Engineer: The target is a Sel1 repeat family protein from Paludibacter, possibly a single domain of it: MLIICWGCNKSGKKNVEIVALPNFIQYHKDLYRKTDNGDTLAYEKFKEAYSKESYFPILLPVCLKMADKYHYRQAYMDVYLCLWHAFNDDDKNAAIYDLTRFDPDSRQMAIYYLGEAAHSGNQQAKDILIKQYIR

The starting minibinder is: MELTEKELEYLEKAQQFIAALKSPKKGTPRLVFEVESDDGVYEIEIKAEIIPGEKGENGKPKVRKKLRIRRIE

Backbone model:
């Protein structure tokens, strides 16, 4: 049995806890599988489980696929938010439109997905885009 | 329902990447994944450079992140 959360540690006695280390990916594998197949309800539940900024390496591939392969309209804004959280993880007070920490390529990606979200009717995306042009 | 070996391998690397960001050491942690789109398969690489000697606003080592995207199929 693989324990995904178990890192390779130095030698010594290992106490395999009966209460397994949090294995949140294995715990959510059904939602992950359904989401990978385009199930939008499963996606919303999976997103809820991984909304915290420290999990963006897990959520970003998922929302990119929902946006780019399955064209789920909500996923475009989710890609933006995932990128925003990834680049602003050291500033809890950063404005939602703050892209100053992004490298140019990542900023272009974030703006692209904002544009797609805005075209899909997302008002927050429209507001954020306006702030980019006013600067 | 079972996760594939490839999916498990990625998730282990993603957790190692997250751990590296939370306990920063000198280095450049890297994470790579593939995304399927209507027009092909894309490779996305996330690099994080943990910069010793520079501190962020919370007193932890400063981290720079970059993404790269290329089409592979």
């Amino acid at each position: 049995m693989l324990i995904i959360c178990w890192g390779c540690n130095k030698s010594g006695k290992k106490n395999v806890e009966i209460v397994a280390l949090p294995n949140f990916i294995q715990y959510h594998k059904d939602l992950y599988r359904k989401t990978d197949n385009g199930d939008t309800l499963a996606y919303e539940k999976f997103k809820e489980a991984y909304s915290k900024e420290s999990y963006f390496p897990i959520l970003l591939p998922v929302c990119l696929k929902m946006a780019d392969k399955y064209h789920y309209r909500q996923a475009y804004m989710d890609v933006y938010l995932c990128l925003w959280h990834a680049f602003n993880d050291d500033d809890k007070n950063a404005a939602i439109y703050d892209l100053t920490r992004f490298d140019p390529d990542s900023r272009q990606m974030a703006i692209y997905y904002l544009g797609e979200a805005a075209h899909s009717g997302n008002q927050q995306a429209k507001d954020i885009l306006i702030k980019q042009y006013i600067r | 329902m079972e996760l594939t070996e490839k999916e498990l391998e990625y998730l282990e690397k993603a957790q190692q990447f997250i751990a590296a960001l939370k306990s920063p050491k000198k280095g450049t942690p890297r994470l790579v994944f593939e995304v399927e789109s209507d027009d092909g398969v894309y490779e996305i690489e996330i690099k994080a450079e943990i910069i010793p000697g520079e501190k962020g606003e919370n007193g932890k080592p400063k981290v720079r992140k970059k993404l790269r995207i290329r089409r592979i199929e």

Analyst: Every structure here, and every gain, loss or neutral effect, is computed rather than measured.

Engineer: What do Asp38→Ser and Asn58→Asp do in the binder's loops?

Analyst: They are expected to hurt badly. Asp38 hydrogen-bonds to the target's His71, while Asn58 has no lasting contact. The variant cannot be placed reliably, so the starting design remains the current lead.

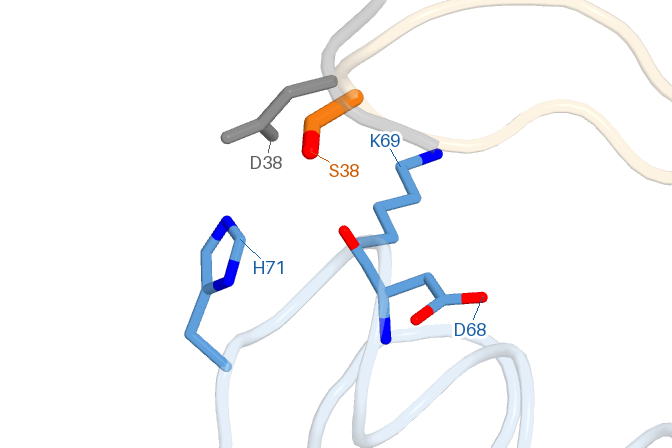
Asp38→Ser, overlaid on the earlier pose near target Asp68, Lys69 and His71, with the old side chain gray, the new orange and target residues blue. The close-ups each come from a single predicted structure, whose polar contacts are dashed; the text goes by what most predictions agree on, which may be fewer bonds.

Engineer: How about Ile51→Asn in a loop, with Leu67→Ile in the third strand?

Analyst: This design ranks higher and becomes the current lead, carrying both forward. Position 51 has no regular partner either way. Ile67, like leucine, lies against the target's Phe87 and makes a backbone hydrogen bond to Ser106. Elsewhere, binder Ile44 gains target Leu64, while Met1 and Leu21 lose contacts. Neither replacement can take sole credit.

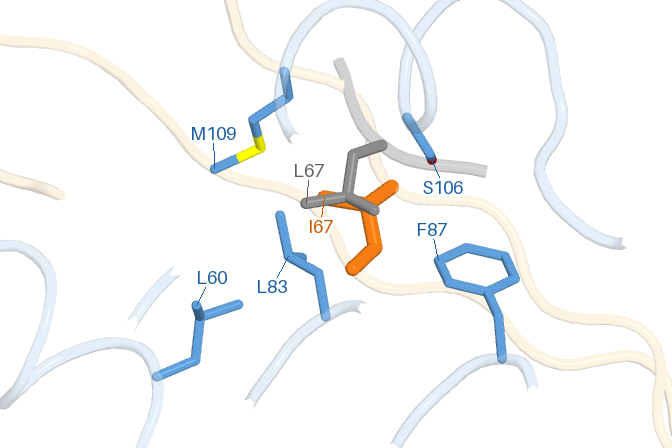
Leu67→Ile among target Leu60, Leu83, Phe87, Ser106 and Met109.

Engineer: And Leu3→Val, in the opening loop, with Asp38→Asn?

Analyst: Computed binding goes down sharply. The shorter Val3 keeps the target's Tyr32 but loses Lys29. Asn38 leaves His71 for Asp68 and Tyr112, and the binder sits differently. Its new hydrogen bonds to Asp68 apparently cannot compensate.

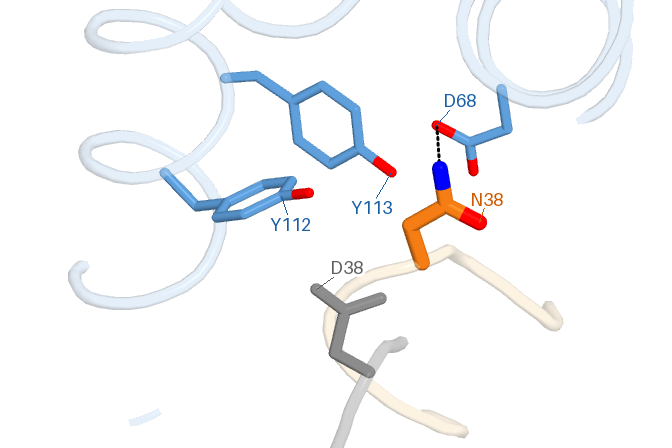
Asp38→Asn by target Asp68, Tyr112 and Tyr113, with the old binder overlaid on the new pose.

Engineer: What about Leu8→His and Phe17→Tyr in the helix?

Analyst: The pair is far inferior by the score. Position 8 has no stable contact before or after. Tyr17 keeps the target's Pro57 and adds Phe56, but the binder shifts, and its Ile44 and Ile46 lose their hydrophobic partners. The added hydroxyl may suit this nonpolar patch poorly, though its effect isn't isolated.

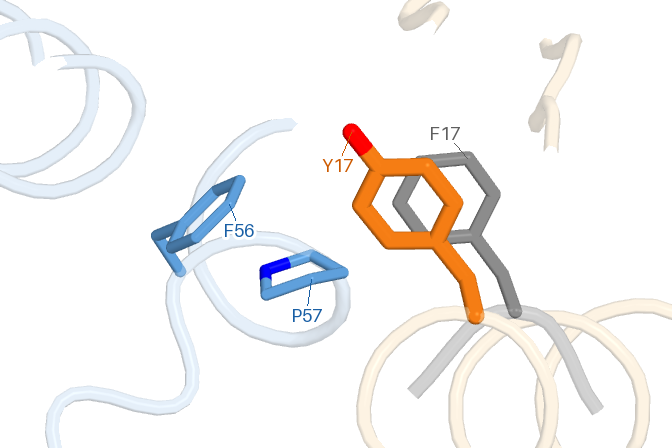
Phe17→Tyr beside target Phe56 and Pro57.

Engineer: Suppose we take Leu3→Tyr with Leu21→Trp in the helix?

Analyst: That is expected to reduce affinity greatly. Tyr3 gives up the target's Tyr32 for Arg33 and hydrogen bonds to the Lys29 and Asp30 backbone. Trp21 rests against Phe56, which leucine only grazes, and Asp89. Meanwhile, binder Lys65 loses contact with Phe56 and Ala86, so the bulky rings may disturb the surrounding fit.

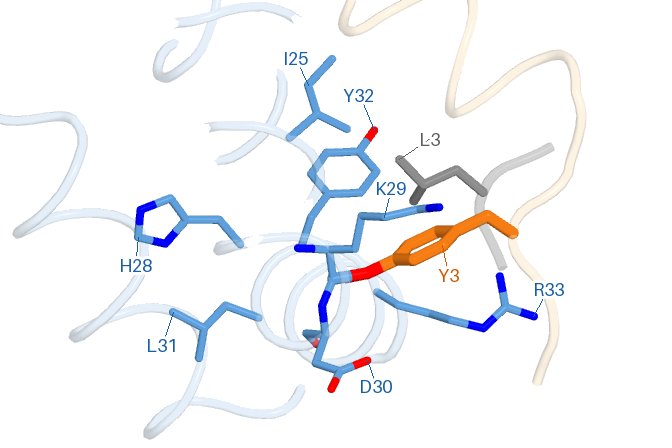
Leu3→Tyr near target Lys29, Asp30, Tyr32 and Arg33.

Engineer: What does Asp38→Ser do alone?

Analyst: It ranks much lower. Serine only brushes the target's Asp68, Lys69 and His71, and the His71 hydrogen bond disappears. Binder Glu2 and Glu7 also lose their bonds to target Arg33. Aspartate's longer, charged side chain seems to anchor this loop.

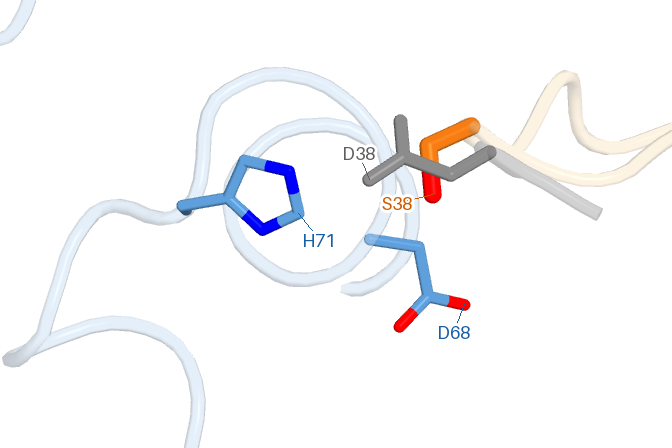
Asp38→Ser near target Asp68 and His71.

Engineer: And Asn58→Asp alone?

Analyst: Computed binding stays about level, and the current lead stands. Neither side chain holds on to the target, which suggests that Ser38 caused the loss when the two were paired.

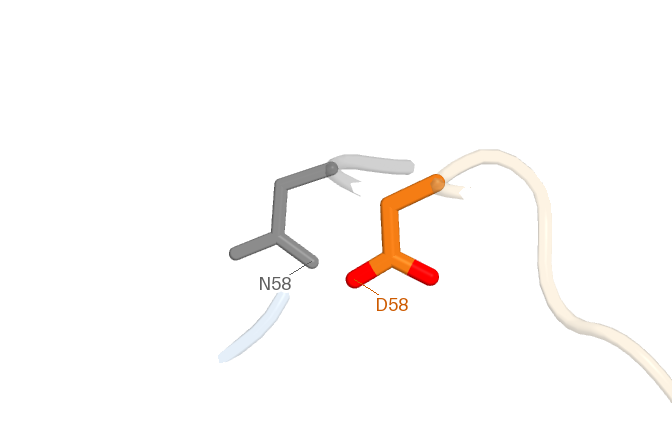
Asn58→Asp, with no target residue near enough to draw.

Engineer: What about Ile18→Ala in the helix, with Ile67→Leu?

Analyst: These are expected to hurt severely, and no dependable pose emerges. Ile18 covers the target's Tyr55, Pro57 and Ile58, a surface alanine is too small to span. Since the starting design has Leu67 and docks, Ala18 is the likelier cause, though that is an inference.

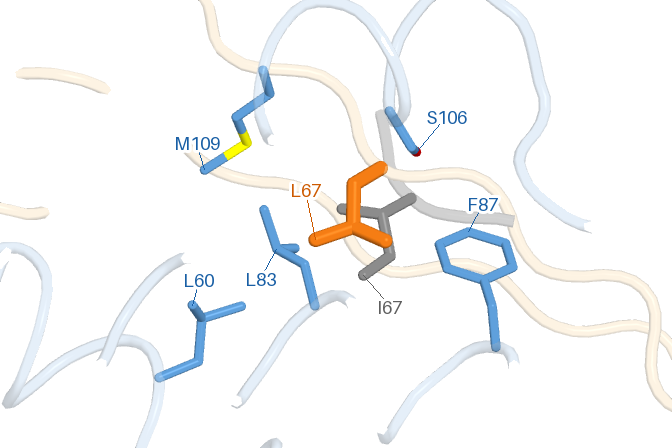
Ile67→Leu among target Leu60, Leu83, Phe87, Ser106 and Met109.

Engineer: How does Leu8→Gln fare?

Analyst: It ranks about the same and isn't kept. Neither residue engages the target consistently. Tolerance of a polar side chain here casts more suspicion on Tyr17 in the earlier pair.

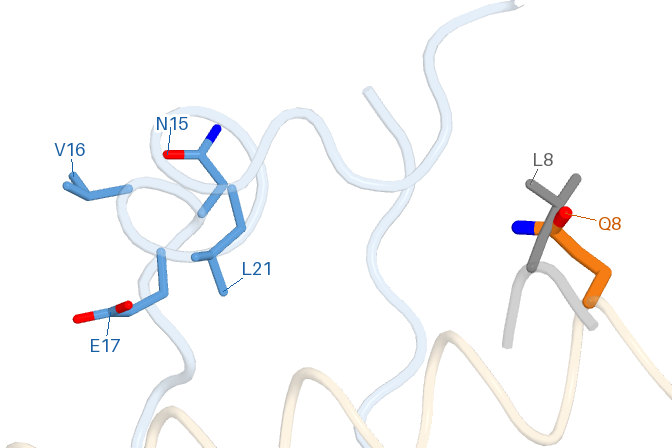
Leu8→Gln near target Asn15, Val16, Glu17 and Leu21.

Engineer: And Phe17→Ile?

Analyst: Computed binding goes down steeply, and the binder's placement becomes uncertain. Phenylalanine offers the target's Pro57 a flat aromatic face, which branched isoleucine lacks. Together with the tyrosine design, this suggests the site wants a ring without a polar tip.

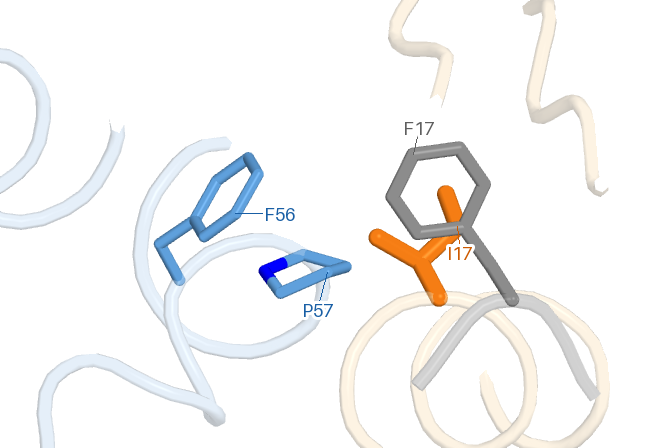
Phe17→Ile, overlaid on the earlier pose by target Phe56 and Pro57.

Engineer: What happens with Glu36→Met in the first strand, plus Asp38→Ser?

Analyst: The design is far inferior by the score. Both the salt bridge from Glu36 to the target's Lys69 and the His71 hydrogen bond vanish, and the new residues only skim Asp68. The binder shifts, taking its Phe33 and Ile44 off target Leu64. Ser38 is already costly on this lead, so methionine's share is unclear.

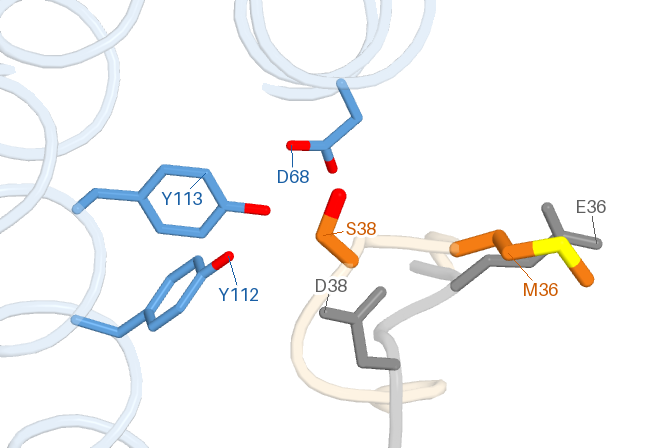
Glu36→Met and Asp38→Ser by target Asp68, Tyr112 and Tyr113, with the old binder overlaid on the new pose.

Engineer: Then what about Glu36→Leu by itself?

Analyst: It is expected to reduce affinity substantially. Leucine cannot pair with the positive charge of the target's Lys69 and finds no other lasting partner. The salt bridge therefore looks important.

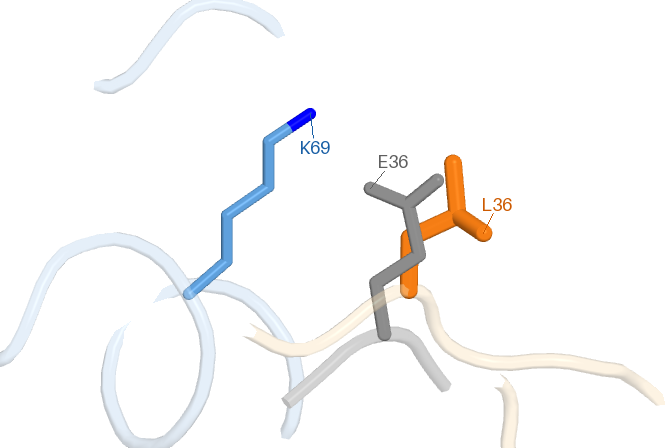
Glu36→Leu beside target Lys69.

Engineer: And the binder's Ile69→Lys, in the third strand?

Analyst: That is expected to help, and it is carried forward in the current lead. In the preceding lead, isoleucine has no persistent contact. Lysine forms a salt bridge with the target's Asp68, hydrogen-bonds to Tyr113 and lies along Met109. A long nonpolar stem with a charged tip seems well matched to this mixed surface.

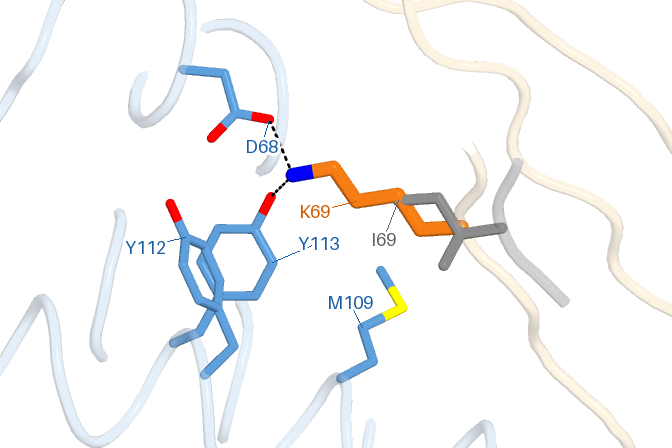
Ile69→Lys among target Asp68, Met109, Tyr112 and Tyr113.

Engineer: On that lead, what do Asp38→Ser and the loop replacement Glu57→Ala do?

Analyst: They come out about even by the score, so neither is adopted. Here Ser38 keeps the hydrogen bond to the target's His71 and adds a backbone bond to Asp68, perhaps explaining why serine is now tolerated. Binder Lys69 may steady the region, but that isn't isolated. Ala57 gives up a salt bridge with target Arg101 and escapes the like charge of Asp91.

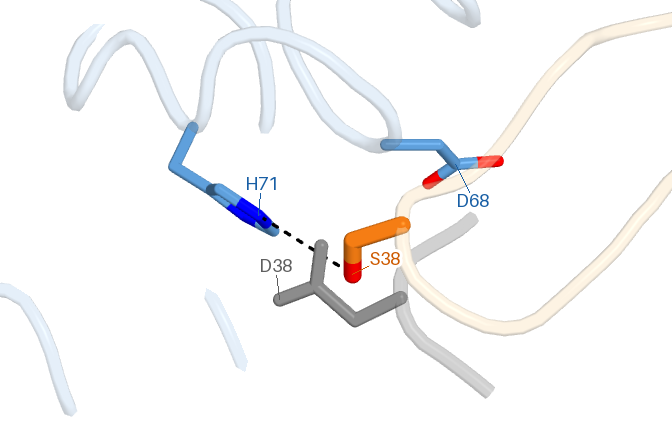
Asp38→Ser beside target Asp68 and His71.

Engineer: How about Glu7→Gln in the helix, with Asn58→Asp?

Analyst: Computed binding hardly moves, and the current lead stays. Gln7 still leans on the target's Tyr32. It loses the Arg33 salt bridge but hydrogen-bonds to Asp36, whose negative charge opposes glutamate's. Asp58 now touches target Asp90, with no evident benefit.

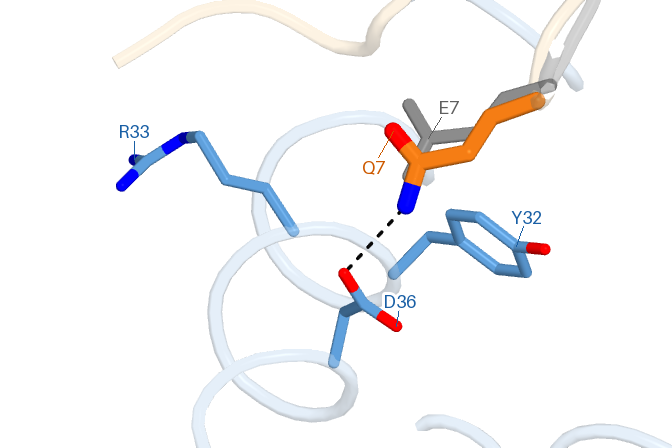
Glu7→Gln with target Tyr32, Arg33 and Asp36.

Engineer: And Glu7→Gln alone?

Analyst: It ranks level with the current lead and isn't kept. The same exchange occurs, so losing the attraction to the target's Arg33 plausibly balances turning repulsion from Asp36 into a hydrogen bond.

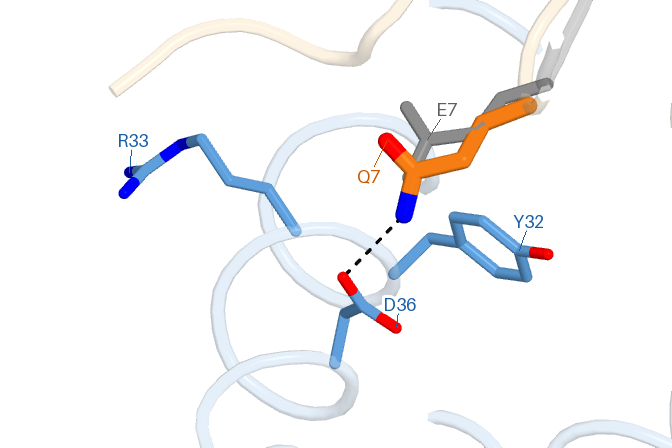
Glu7→Gln near target Tyr32, Arg33 and Asp36.

Engineer: What does Glu57→Ala do alone?

Analyst: It is expected to leave affinity about unchanged, and the current lead holds. Alanine only brushes the target's Asp90. Glutamate's attraction to Arg101 and repulsion from Asp91 may roughly cancel.

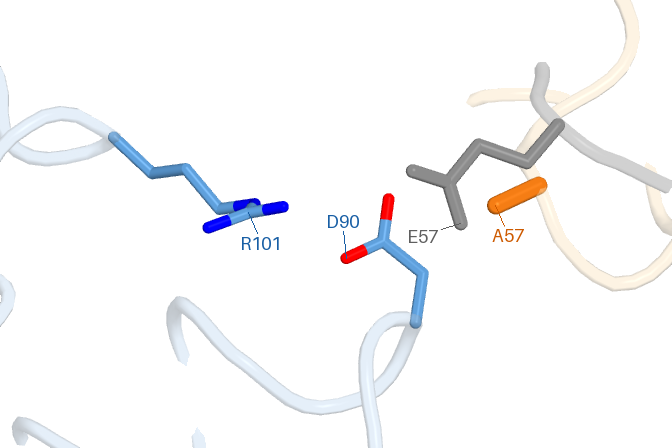
Glu57→Ala near target Asp90 and Arg101.

Engineer: Which design is best overall?

Analyst: The one carrying Ile51→Asn, Leu67→Ile and Ile69→Lys. It ranks far higher than the start, with a confidently predicted interface. Its sequence is: MELTEKELEYLEKAQQFIAALKSPKKGTPRLVFEVESDDGVYEIEIKAEINPGEKGENGKPKVRKKIRKRRIE

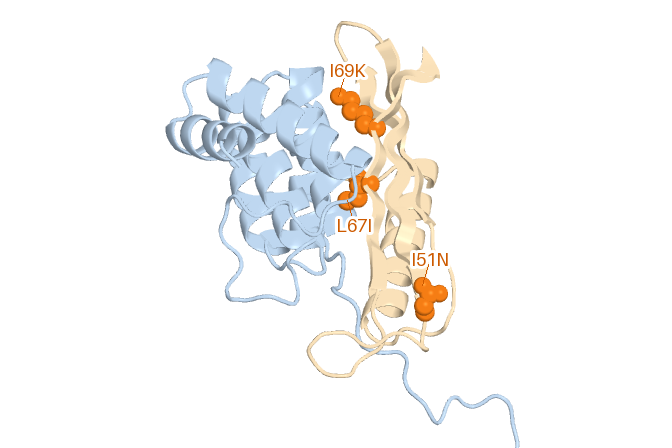
The final complex, with the target pale blue, the binder pale orange and side chains that differ from the start as orange spheres.

Engineer: So what does this target want from a binder?

Analyst: The predictions favor a hydrophobic center with matched polar groups around it. Binder Phe17 and Ile18 cover the target's Pro57 region, apparently needing a plain aromatic ring and a sizable nonpolar side chain. Binder Phe33, Val35 and Ile44 gather on target Leu64, while Ile67 meets Phe56, Leu60, Leu83 and Phe87.

At the edge, they favor an acid at binder position 36 for target Lys69, a hydrogen bond from position 38 to His71, most dependably through aspartate, and lysine at 69 for Asp68 and Tyr113. Binder positions 7, 8, 57 and 58 tolerate the replacements tried.

Avoid removing the charge at 36, losing the His71 bond or replacing Phe17 with isoleucine. Shrinking Ile18, adding a hydroxyl at 17 and resizing Leu3 or Leu21 also look risky, though those changes appear only in pairs.